# Antibody mutations against Cupin 2 conserved barrel domain protein

The target is Cupin 2 conserved barrel domain protein, from Gordonia.

Target sequence: MDSTSLPALVDELLSTAHSARSGRAAHTLHGNSHNKLRQTVIALTAGSVLAEHQGPGEATLHVLRGHVTLTAGDQSAVGIDGDVLSVPLERHELSAQHDSAVLLTVVKDGW

Starting antibody Fv, numbered sequentially along each chain: VH: EVQLVQSGAEVKKPGASVKVSCKASGYTFTDYPMHWVRQAPGQGLEWIGGINTKRGKPKYRQKFQGRVTMTADTSTSTVYMELSSLRSEDTAVYYCARRDNYLTEFAYHDALAVWGQGTLVTVSS VL: DVQVTQSPSSLSASVGDRVTITCRSSQSIEYLNPDSDFSWYLHKPGKAPQLLIYEVSYLLSGVPDRFSGSGSGTDFTLTISSLQPEDFATYYCMQDIRNRYTFGQGTKVEIK

The two are predicted to dock like this:
Amino acid sequence: MDSTSLPALVDELLSTAHSARSGRAAHTLHGNSHNKLRQTVIALTAGSVLAEHQGPGEATLHVLRGHVTLTAGDQSAVGIDGDVLSVPLERHELSAQHDSAVLLTVVKDGW
Amino acid sequence: EVQLVQSGAEVKKPGASVKVSCKASGYTFTDYPMHWVRQAPGQGLEWIGGINTKRGKPKYRQKFQGRVTMTADTSTSTVYMELSSLRSEDTAVYYCARRDNYLTEFAYHDALAVWGQGTLVTVSS
Amino acid sequence: DVQVTQSPSSLSASVGDRVTITCRSSQSIEYLNPDSDFSWYLHKPGKAPQLLIYEVSYLLSGVPDRFSGSGSGTDFTLTISSLQPEDFATYYCMQDIRNRYTFGQGTKVEIK
Repeated sequence: MDSTSLPALVDELLSTAHSARSGRAAHTLHGNSHNKLRQTVIALTAGSVLAEHQGPGEATLHVLRGHVTLTAGDQSAVGIDGDVLSVPLERHELSAQHDSAVLLTVVKDGW
Repeated sequence: EVQLVQSGAEVKKPGASVKVSCKASGYTFTDYPMHWVRQAPGQGLEWIGGINTKRGKPKYRQKFQGRVTMTADTSTSTVYMELSSLRSEDTAVYYCARRDNYLTEFAYHDALAVWGQGTLVTVSS
Repeated sequence: DVQVTQSPSSLSASVGDRVTITCRSSQSIEYLNPDSDFSWYLHKPGKAPQLLIYEVSYLLSGVPDRFSGSGSGTDFTLTISSLQPEDFATYYCMQDIRNRYTFGQGTKVEIK
């Protein structure tokens, strides 16, 4: 069994995100093509946006650090440190008002 | 660095069996499922089945159920596909392919991105 | 059983042409179904198939941007905006539904 320090990982990913042209960096904590459960930490620099192209299905976002806004159509929800956001069924986007990190949890059929 | 290397060409008579191997290197074998796809002469690609390399659990296309057996040997990082009761229409190039996963935005995608070189199996009288 | 019908079965084209290949599936891909996926492959004789596009429209790293994919529901399209000499090959779509794969019949793109 393994453990990962999320605070340390977030520090590392935010540093990487600041060096990246996209303003983001990610690291998958759990799950590969075999697994149903997939978990990824995504870091976003202030002002960065993730605009969804394909829906994740059943998913949640746990805000590890910062300030994000999840927008779907004309509705939105703000998340700060420690908040959990339910990912909507509609097309959506996630924007960061401050340097932020979220834990994305997704359920998908595995092999 | 990631490679899938398959066993050599086989010539078989109708009614026989063939066992094709696919040896993986350059990655953690048990992290990715392995699939088998074939192409008969003048035909398109046809999925045969796949195997969970960690649990050793296969899933087969219905057409092949009862004639195909897939196994995984984690000690050698090798997947095997055995096809029995061969017929002339089983003449084909057989490929192994690794199922890779990708994250884009909020969605995970899986696709057959890494392929073996192919193994020609010829079934003739 | 999922059926994937690809058209045309073959076409002749010249370097620089715009080429469009279509696939129609008997079972819809839906935005909210994470167990459905649609991809495109290139296959040349004597070589292994090569993944070009996954999840309808995402180009695999290293694939030239003259390739594009689109579609939704049951209808999907691969477009090559300006055909190059290396693009003469057979193209296959593939649908993944609940971890079962179905290839289209293929489209052979030949030099005119």

However plausible, the structures and binding effects described here are computed, not measured.

## CDR-H3 and CDR-L1

What does heavy-chain E105D/Y108E do, given that Glu105 forms a salt bridge with target Arg24 and Tyr108 lies against target Arg38, Val106 and Lys108?

Prediction: Affinity falls, so the starting design remains the incumbent. The mutant cannot be placed reliably on the target, leaving the cause unknown.

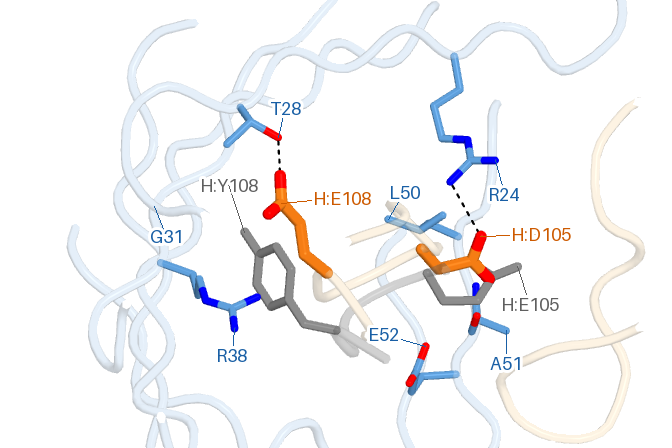
Heavy-chain E105D/Y108E near target Arg24 and Arg38, with old side chains gray, new ones orange and target residues blue. Dashes in these pictures mark polar contacts in a single prediction; the discussion ignores those that don't recur across predictions.

Heavy-chain Asn101 touches target Asn32 and hydrogen-bonds to Ser33, while light-chain Leu32 grazes target Leu89. How does heavy-chain N101M/light-chain L32Y fare?

Prediction: The pair is advantageous and is carried forward. Met101 keeps the backbone bond to Ser33 and reaches target Arg38, while Tyr32 rests on target Gly55 and Leu89. Either may help by burying more surface.

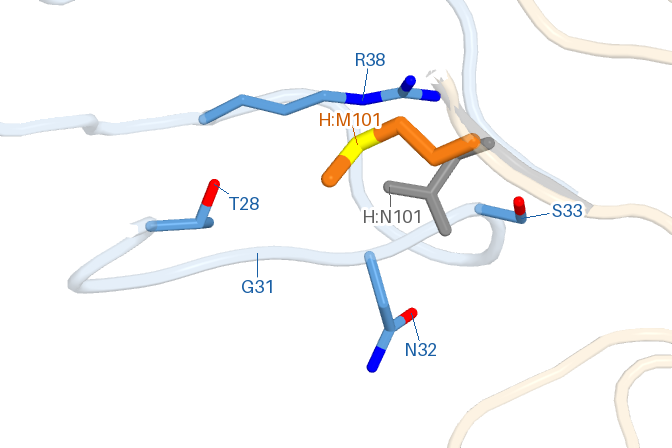
Heavy-chain N101M near target Asn32, Ser33 and Arg38.

Heavy-chain Glu105 pairs with target Arg24 and now touches Leu50, Ala51 and Glu52. What follows from E105G?

Prediction: Affinity rises, making this the incumbent. Gly105 gives up the salt bridge and only skims the target, so contacts do not explain the gain. Perhaps glycine lets the loop settle more comfortably.

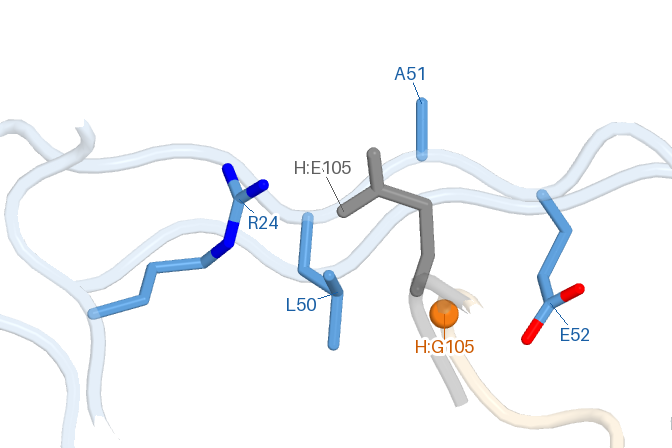
Heavy-chain E105G near target Arg24 and Glu52.

## Around target His34 and the barrel

Heavy-chain Pro33 sits against target Ser33, His34 and Trp111. What is the effect of P33I?

Prediction: The mutation is damaging and is dropped. Ile33 loses Ser33, heavy-chain Trp47 leaves Trp111, and heavy-chain Thr53 loses its bond to His34. Proline's rigid ring may help align this patch.

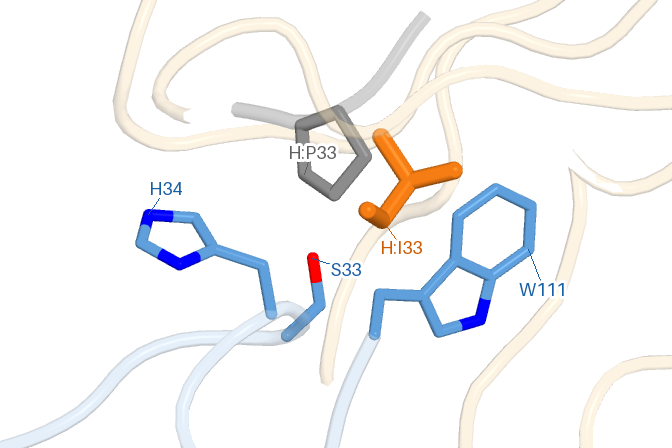
Heavy-chain P33I near target Ser33, His34 and Trp111.

The backbone of heavy-chain Thr53 bonds to target His34, and light-chain Tyr31 contacts target His53, Gln54, Gly55 and Arg91. What about heavy-chain T53Y/light-chain Y31W?

Prediction: Affinity falls sharply, and the incumbent stays. Trp31 adds target Glu52 and Glu90, but Tyr53 makes no lasting contact, and heavy-chain Thr30 and Asp31 lose backbone bonds to the target. That disruption may outweigh the extra aromatic packing.

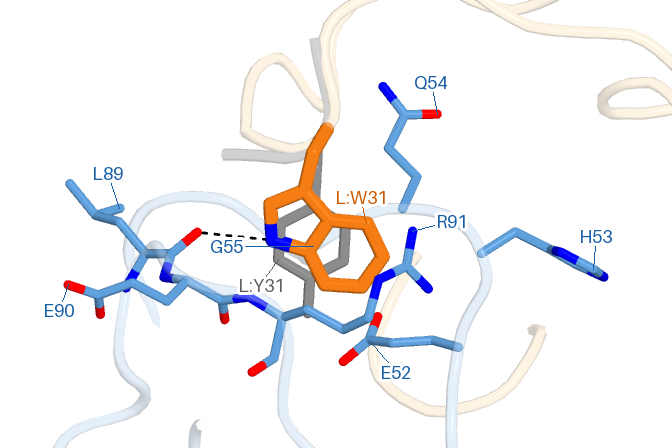
Light-chain Y31W near target Gly55, Glu90 and Arg91.

Heavy-chain Phe106 nestles among target Leu50, Leu61, Leu94 and Leu104, while heavy-chain Pro33 meets target Ser33, His34 and Trp111. How does P33I/F106L compare?

Prediction: It is tolerated but not adopted. Leu106 keeps much of the hydrophobic packing and gains a backbone bond to target His53. Ile33 again loses Ser33. Since P33I alone is damaging, F106L may compensate here.

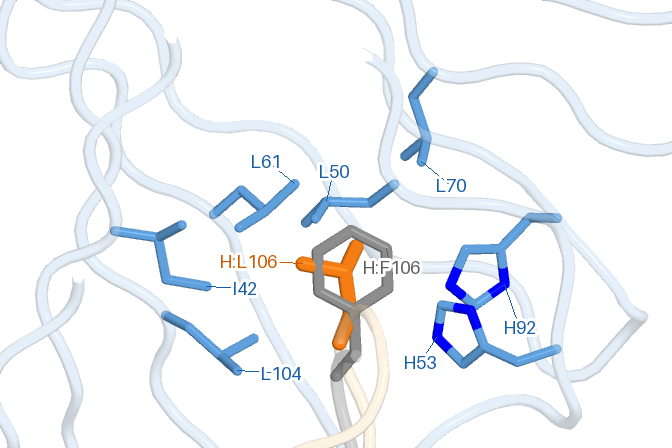
Heavy-chain F106L near target Leu50, His53 and Leu61.

## Around target Trp111 and Gln54

Heavy-chain Arg99 bonds to target Ser33 and touches Trp111, close to Arg38. Light-chain Glu30 brushes target Gln54. What does heavy-chain R99M/light-chain E30N do?

Prediction: Affinity rises, and both mutations join the incumbent. Met99 still touches Ser33 and Trp111, light-chain Tyr101 also reaches Trp111, and Asn30 stays peripheral. Relief of repulsion between the arginines is plausible, though neither mutation is tested alone.

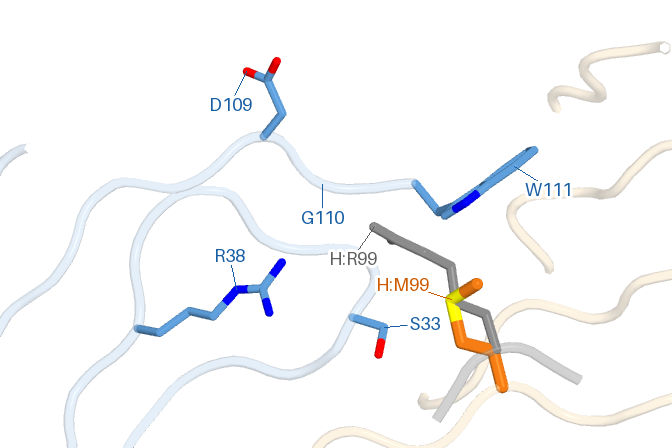
Heavy-chain R99M near target Ser33, Arg38 and Trp111.

Light-chain Ile97, in CDR-L3, has no persistent target contact. Does I97V matter?

Prediction: Affinity is essentially unchanged, and isoleucine stays. Valine makes no lasting contact either, which probably explains the indifference.

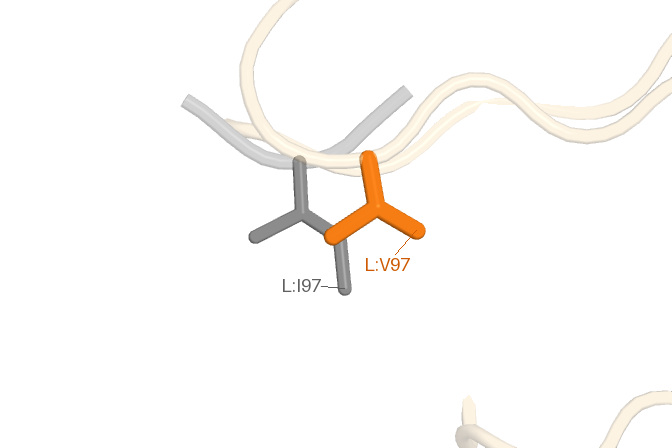
Light-chain I97V, with no target residue close enough to show.

Heavy-chain Met99 touches target Ser33 and Trp111, while light-chain Pro34 meets target Gly57 and bonds through its backbone to Lys108. What follows from heavy-chain M99F/light-chain P34K?

Prediction: This mutant is severely damaging and is discarded. Phe99 hardly reaches its partners, Lys34 shifts to target Pro56, and light-chain Tyr31 loses packing. The rigid phenyl ring may fit poorly, or losing proline may unsettle CDR-L1.

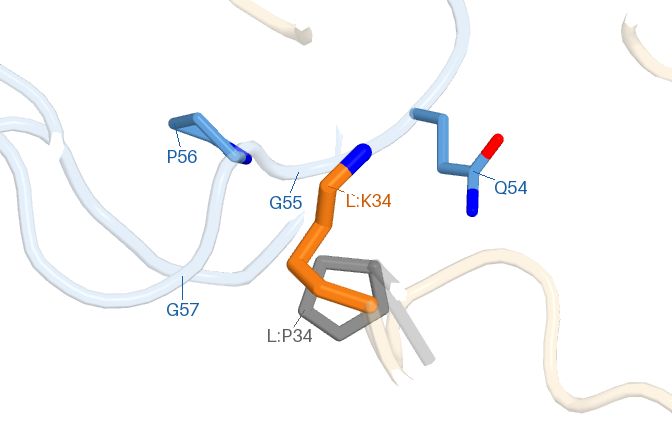
Light-chain P34K near target Pro56 and Gly57.

Light-chain Asp35 lies near the similarly charged target Asp109, and light-chain Asn99 hydrogen-bonds to target Gly110 and Trp111. How does D35S/N99H fare?

Prediction: The pair is tolerated, without replacing the incumbent. Ser35 has no stable contact, while His99 lies against Asp109, Gly110 and Trp111. Reduced repulsion and broader packing may balance the lost hydrogen bonds.

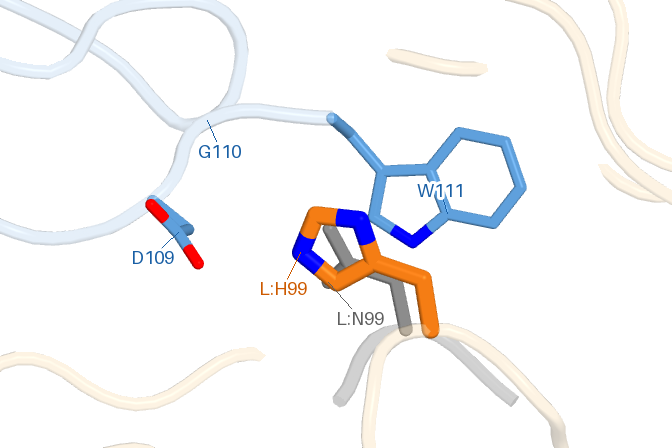
Light-chain N99H near target Asp109, Gly110 and Trp111.

Heavy-chain Thr30 makes a backbone bond to target His34, and light-chain Asn30 skims target Gln54. What about heavy-chain T30H/light-chain N30R?

Prediction: Affinity holds level, and neither is kept. His30 preserves the bond, presumably because it needs no particular side chain, and Arg30 finds no regular partner.

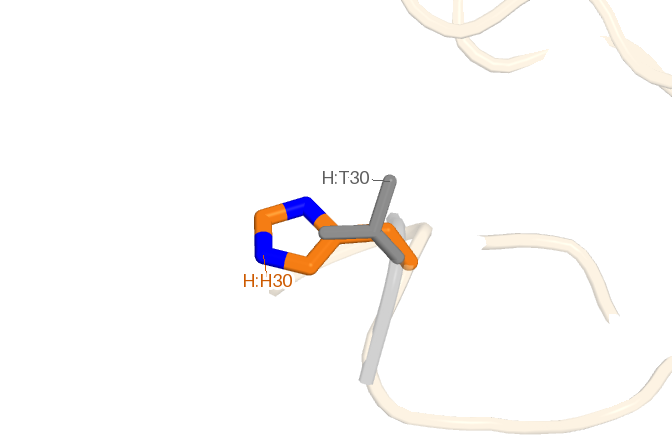
Heavy-chain T30H, with no target residue drawn.

Heavy-chain Tyr108 bonds to target Thr40 and lies against Arg38, Leu104 and Val106. Light-chain Asn99 bonds to target Gly110 and Trp111. What does heavy-chain Y108I/light-chain N99H do?

Prediction: Affinity falls steeply, so the incumbent stands. Ile108 touches target Arg38, Val106 and Lys108 but loses Thr40, while His99 again spans target Asp109 to Trp111. With N99H tolerated earlier, suspicion falls on losing tyrosine's reach and hydroxyl.

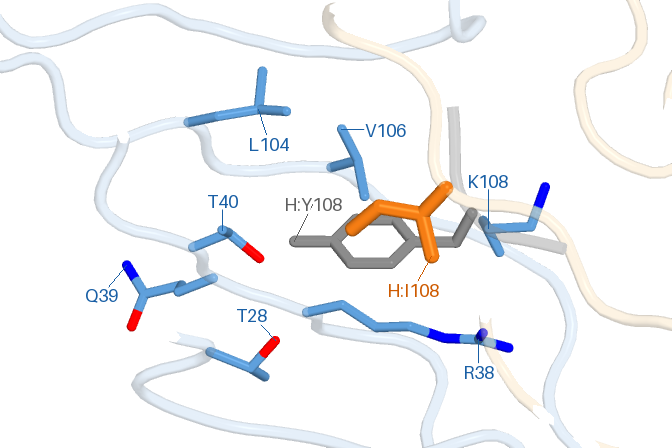
Heavy-chain Y108I near target Arg38, Thr40 and Val106.

## CDR-H1 and CDR-H2

What happens with heavy-chain Y32A/P33N, where Tyr32 grazes target His34 and Pro33 contacts target Ser33, His34 and Trp111?

Prediction: The combination is damaging and is set aside. Ala32 makes only glancing contact. Asn33 hydrogen-bonds to Ser33 and His34, but heavy-chain Trp47 and Met99 leave Trp111, suggesting that the new polar contacts do not repay the lost packing.

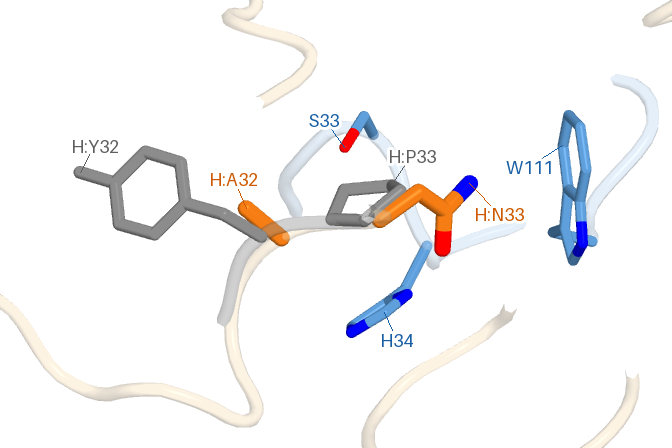
Heavy-chain Y32A/P33N near target Ser33, His34 and Trp111.

How does heavy-chain P33V fare, putting a similarly sized side chain where proline meets those same target residues?

Prediction: Affinity falls, and proline stays. Valine touches target His34 and Trp111 but not Ser33, and the heavy-chain Trp47 and Thr53 contacts disappear. Proline's shape seems to matter more than hydrophobicity alone.

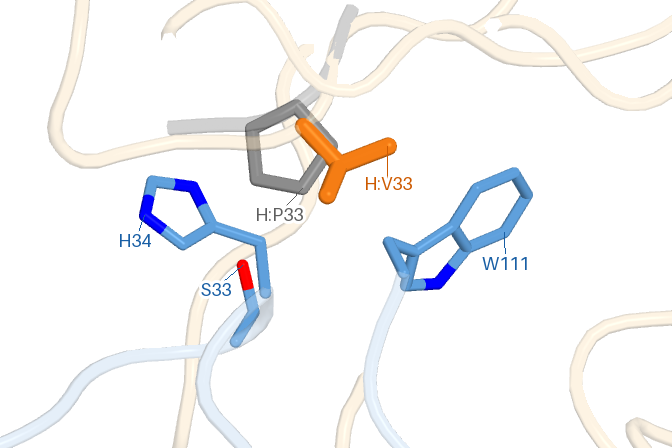
Heavy-chain P33V near target Ser33, His34 and Trp111.

Target Trp111 rests against heavy-chain Lys59 and just reaches heavy-chain Gly50. What is the effect of G50Y/K59L?

Prediction: It is strongly damaging and is rejected. Tyr50 contacts Trp111, but Leu59 and heavy-chain Trp47 do not. The added ring may crowd the space that holds the target's tryptophan, though losing lysine could also contribute.

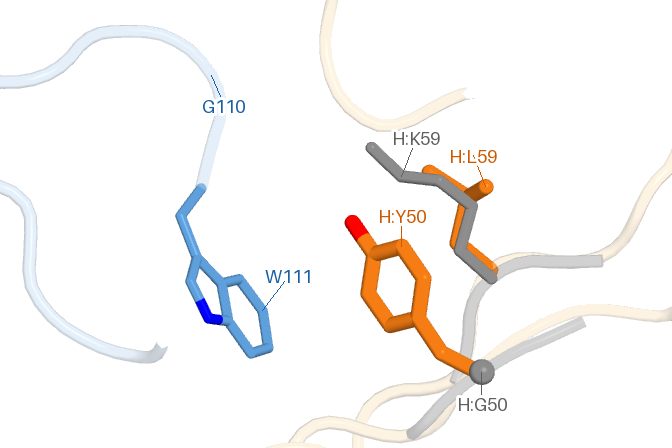
Heavy-chain G50Y/K59L near target Gly110 and Trp111.

## CDR-H3 and CDR-L3

Heavy-chain Leu103 lies on target Thr40, Ile42 and Leu104, and heavy-chain Phe106 occupies the leucine-lined pocket. What does L103F/F106L do?

Prediction: The exchange is tolerated, leaving the incumbent in place. Phe103 adds target Ala26, while Leu106 retains only target Leu50 and Leu94. Packing gained at one position may offset that lost at the other.

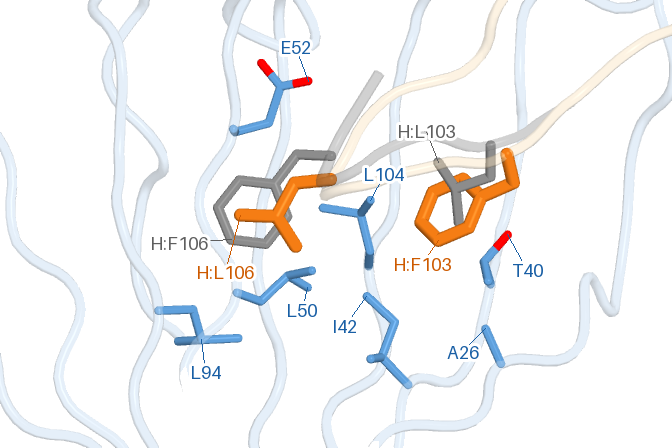
Heavy-chain L103F/F106L near target Ala26, Ile42 and Leu50.

Heavy-chain Ala107 lightly touches target Glu52 and Gln54 to Pro56, while light-chain Asn99 bonds to target Gly110 and Trp111. How does heavy-chain A107S/light-chain N99H compare?

Prediction: Affinity rises, and the mutant becomes the incumbent. Ser107 hydrogen-bonds to Glu52 and the Gln54 backbone and rests on Pro56, while His99 covers target Asp109 to Trp111. Serine's small hydroxyl plausibly anchors this target loop, although its contribution is not isolated.

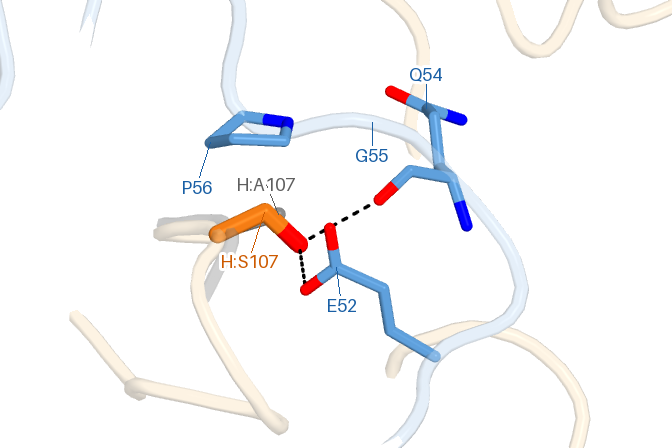
Heavy-chain A107S near target Glu52, Gln54 and Pro56.

## The whole interface

The best design combines heavy-chain R99M/N101M/E105G/A107S with light-chain E30N/L32Y/N99H. Its predicted affinity is far above the starting design's, and its interface is modelled with confidence.

Final sequence: VH: EVQLVQSGAEVKKPGASVKVSCKASGYTFTDYPMHWVRQAPGQGLEWIGGINTKRGKPKYRQKFQGRVTMTADTSTSTVYMELSSLRSEDTAVYYCARMDMYLTGFSYHDALAVWGQGTLVTVSS VL: DVQVTQSPSSLSASVGDRVTITCRSSQSINYYNPDSDFSWYLHKPGKAPQLLIYEVSYLLSGVPDRFSGSGSGTDFTLTISSLQPEDFATYYCMQDIRHRYTFGQGTKVEIK

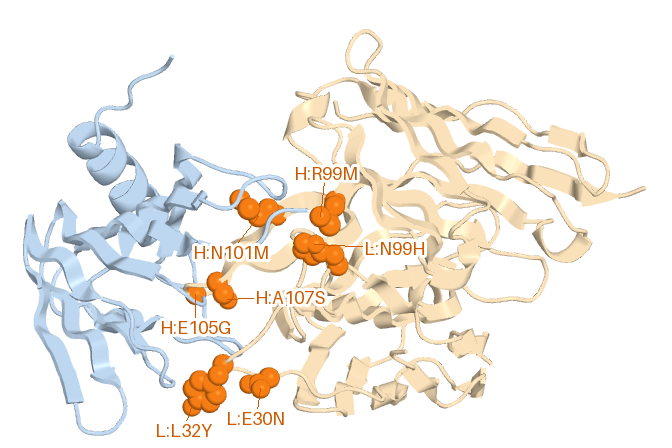
The final complex, with the target pale blue, the binder pale orange and mutated side chains as orange spheres.

The predictions favor a CDR-H3 that brings hydrophobic side chains to the target's barrel strands. Heavy-chain positions 103 and 106 accept leucine or phenylalanine in the combinations tried, while heavy-chain Tyr108 supplies both packing and a bond to target Thr40. Nearby, they favor heavy-chain Gly105, a small hydrogen-bonding Ser107, and flexible, uncharged Met99 and Met101 around target Ser33 and Arg38.

Target Trp111 is best enclosed by heavy-chain Pro33, His35, Trp47, Lys59 and Met99 with light-chain His99 and Tyr101. Target His34 takes backbone bonds from heavy-chain Thr30 and Thr53, and light-chain Tyr31 and Tyr32 lay aromatic rings over the loops bearing target Gly55 and Leu89.

The predictions argue against replacing heavy-chain Pro33. On the less direct evidence of paired mutations, they also discourage replacing heavy-chain Tyr108 or light-chain Pro34, and placing bulky aromatics at heavy-chain positions 50, 53 or 99.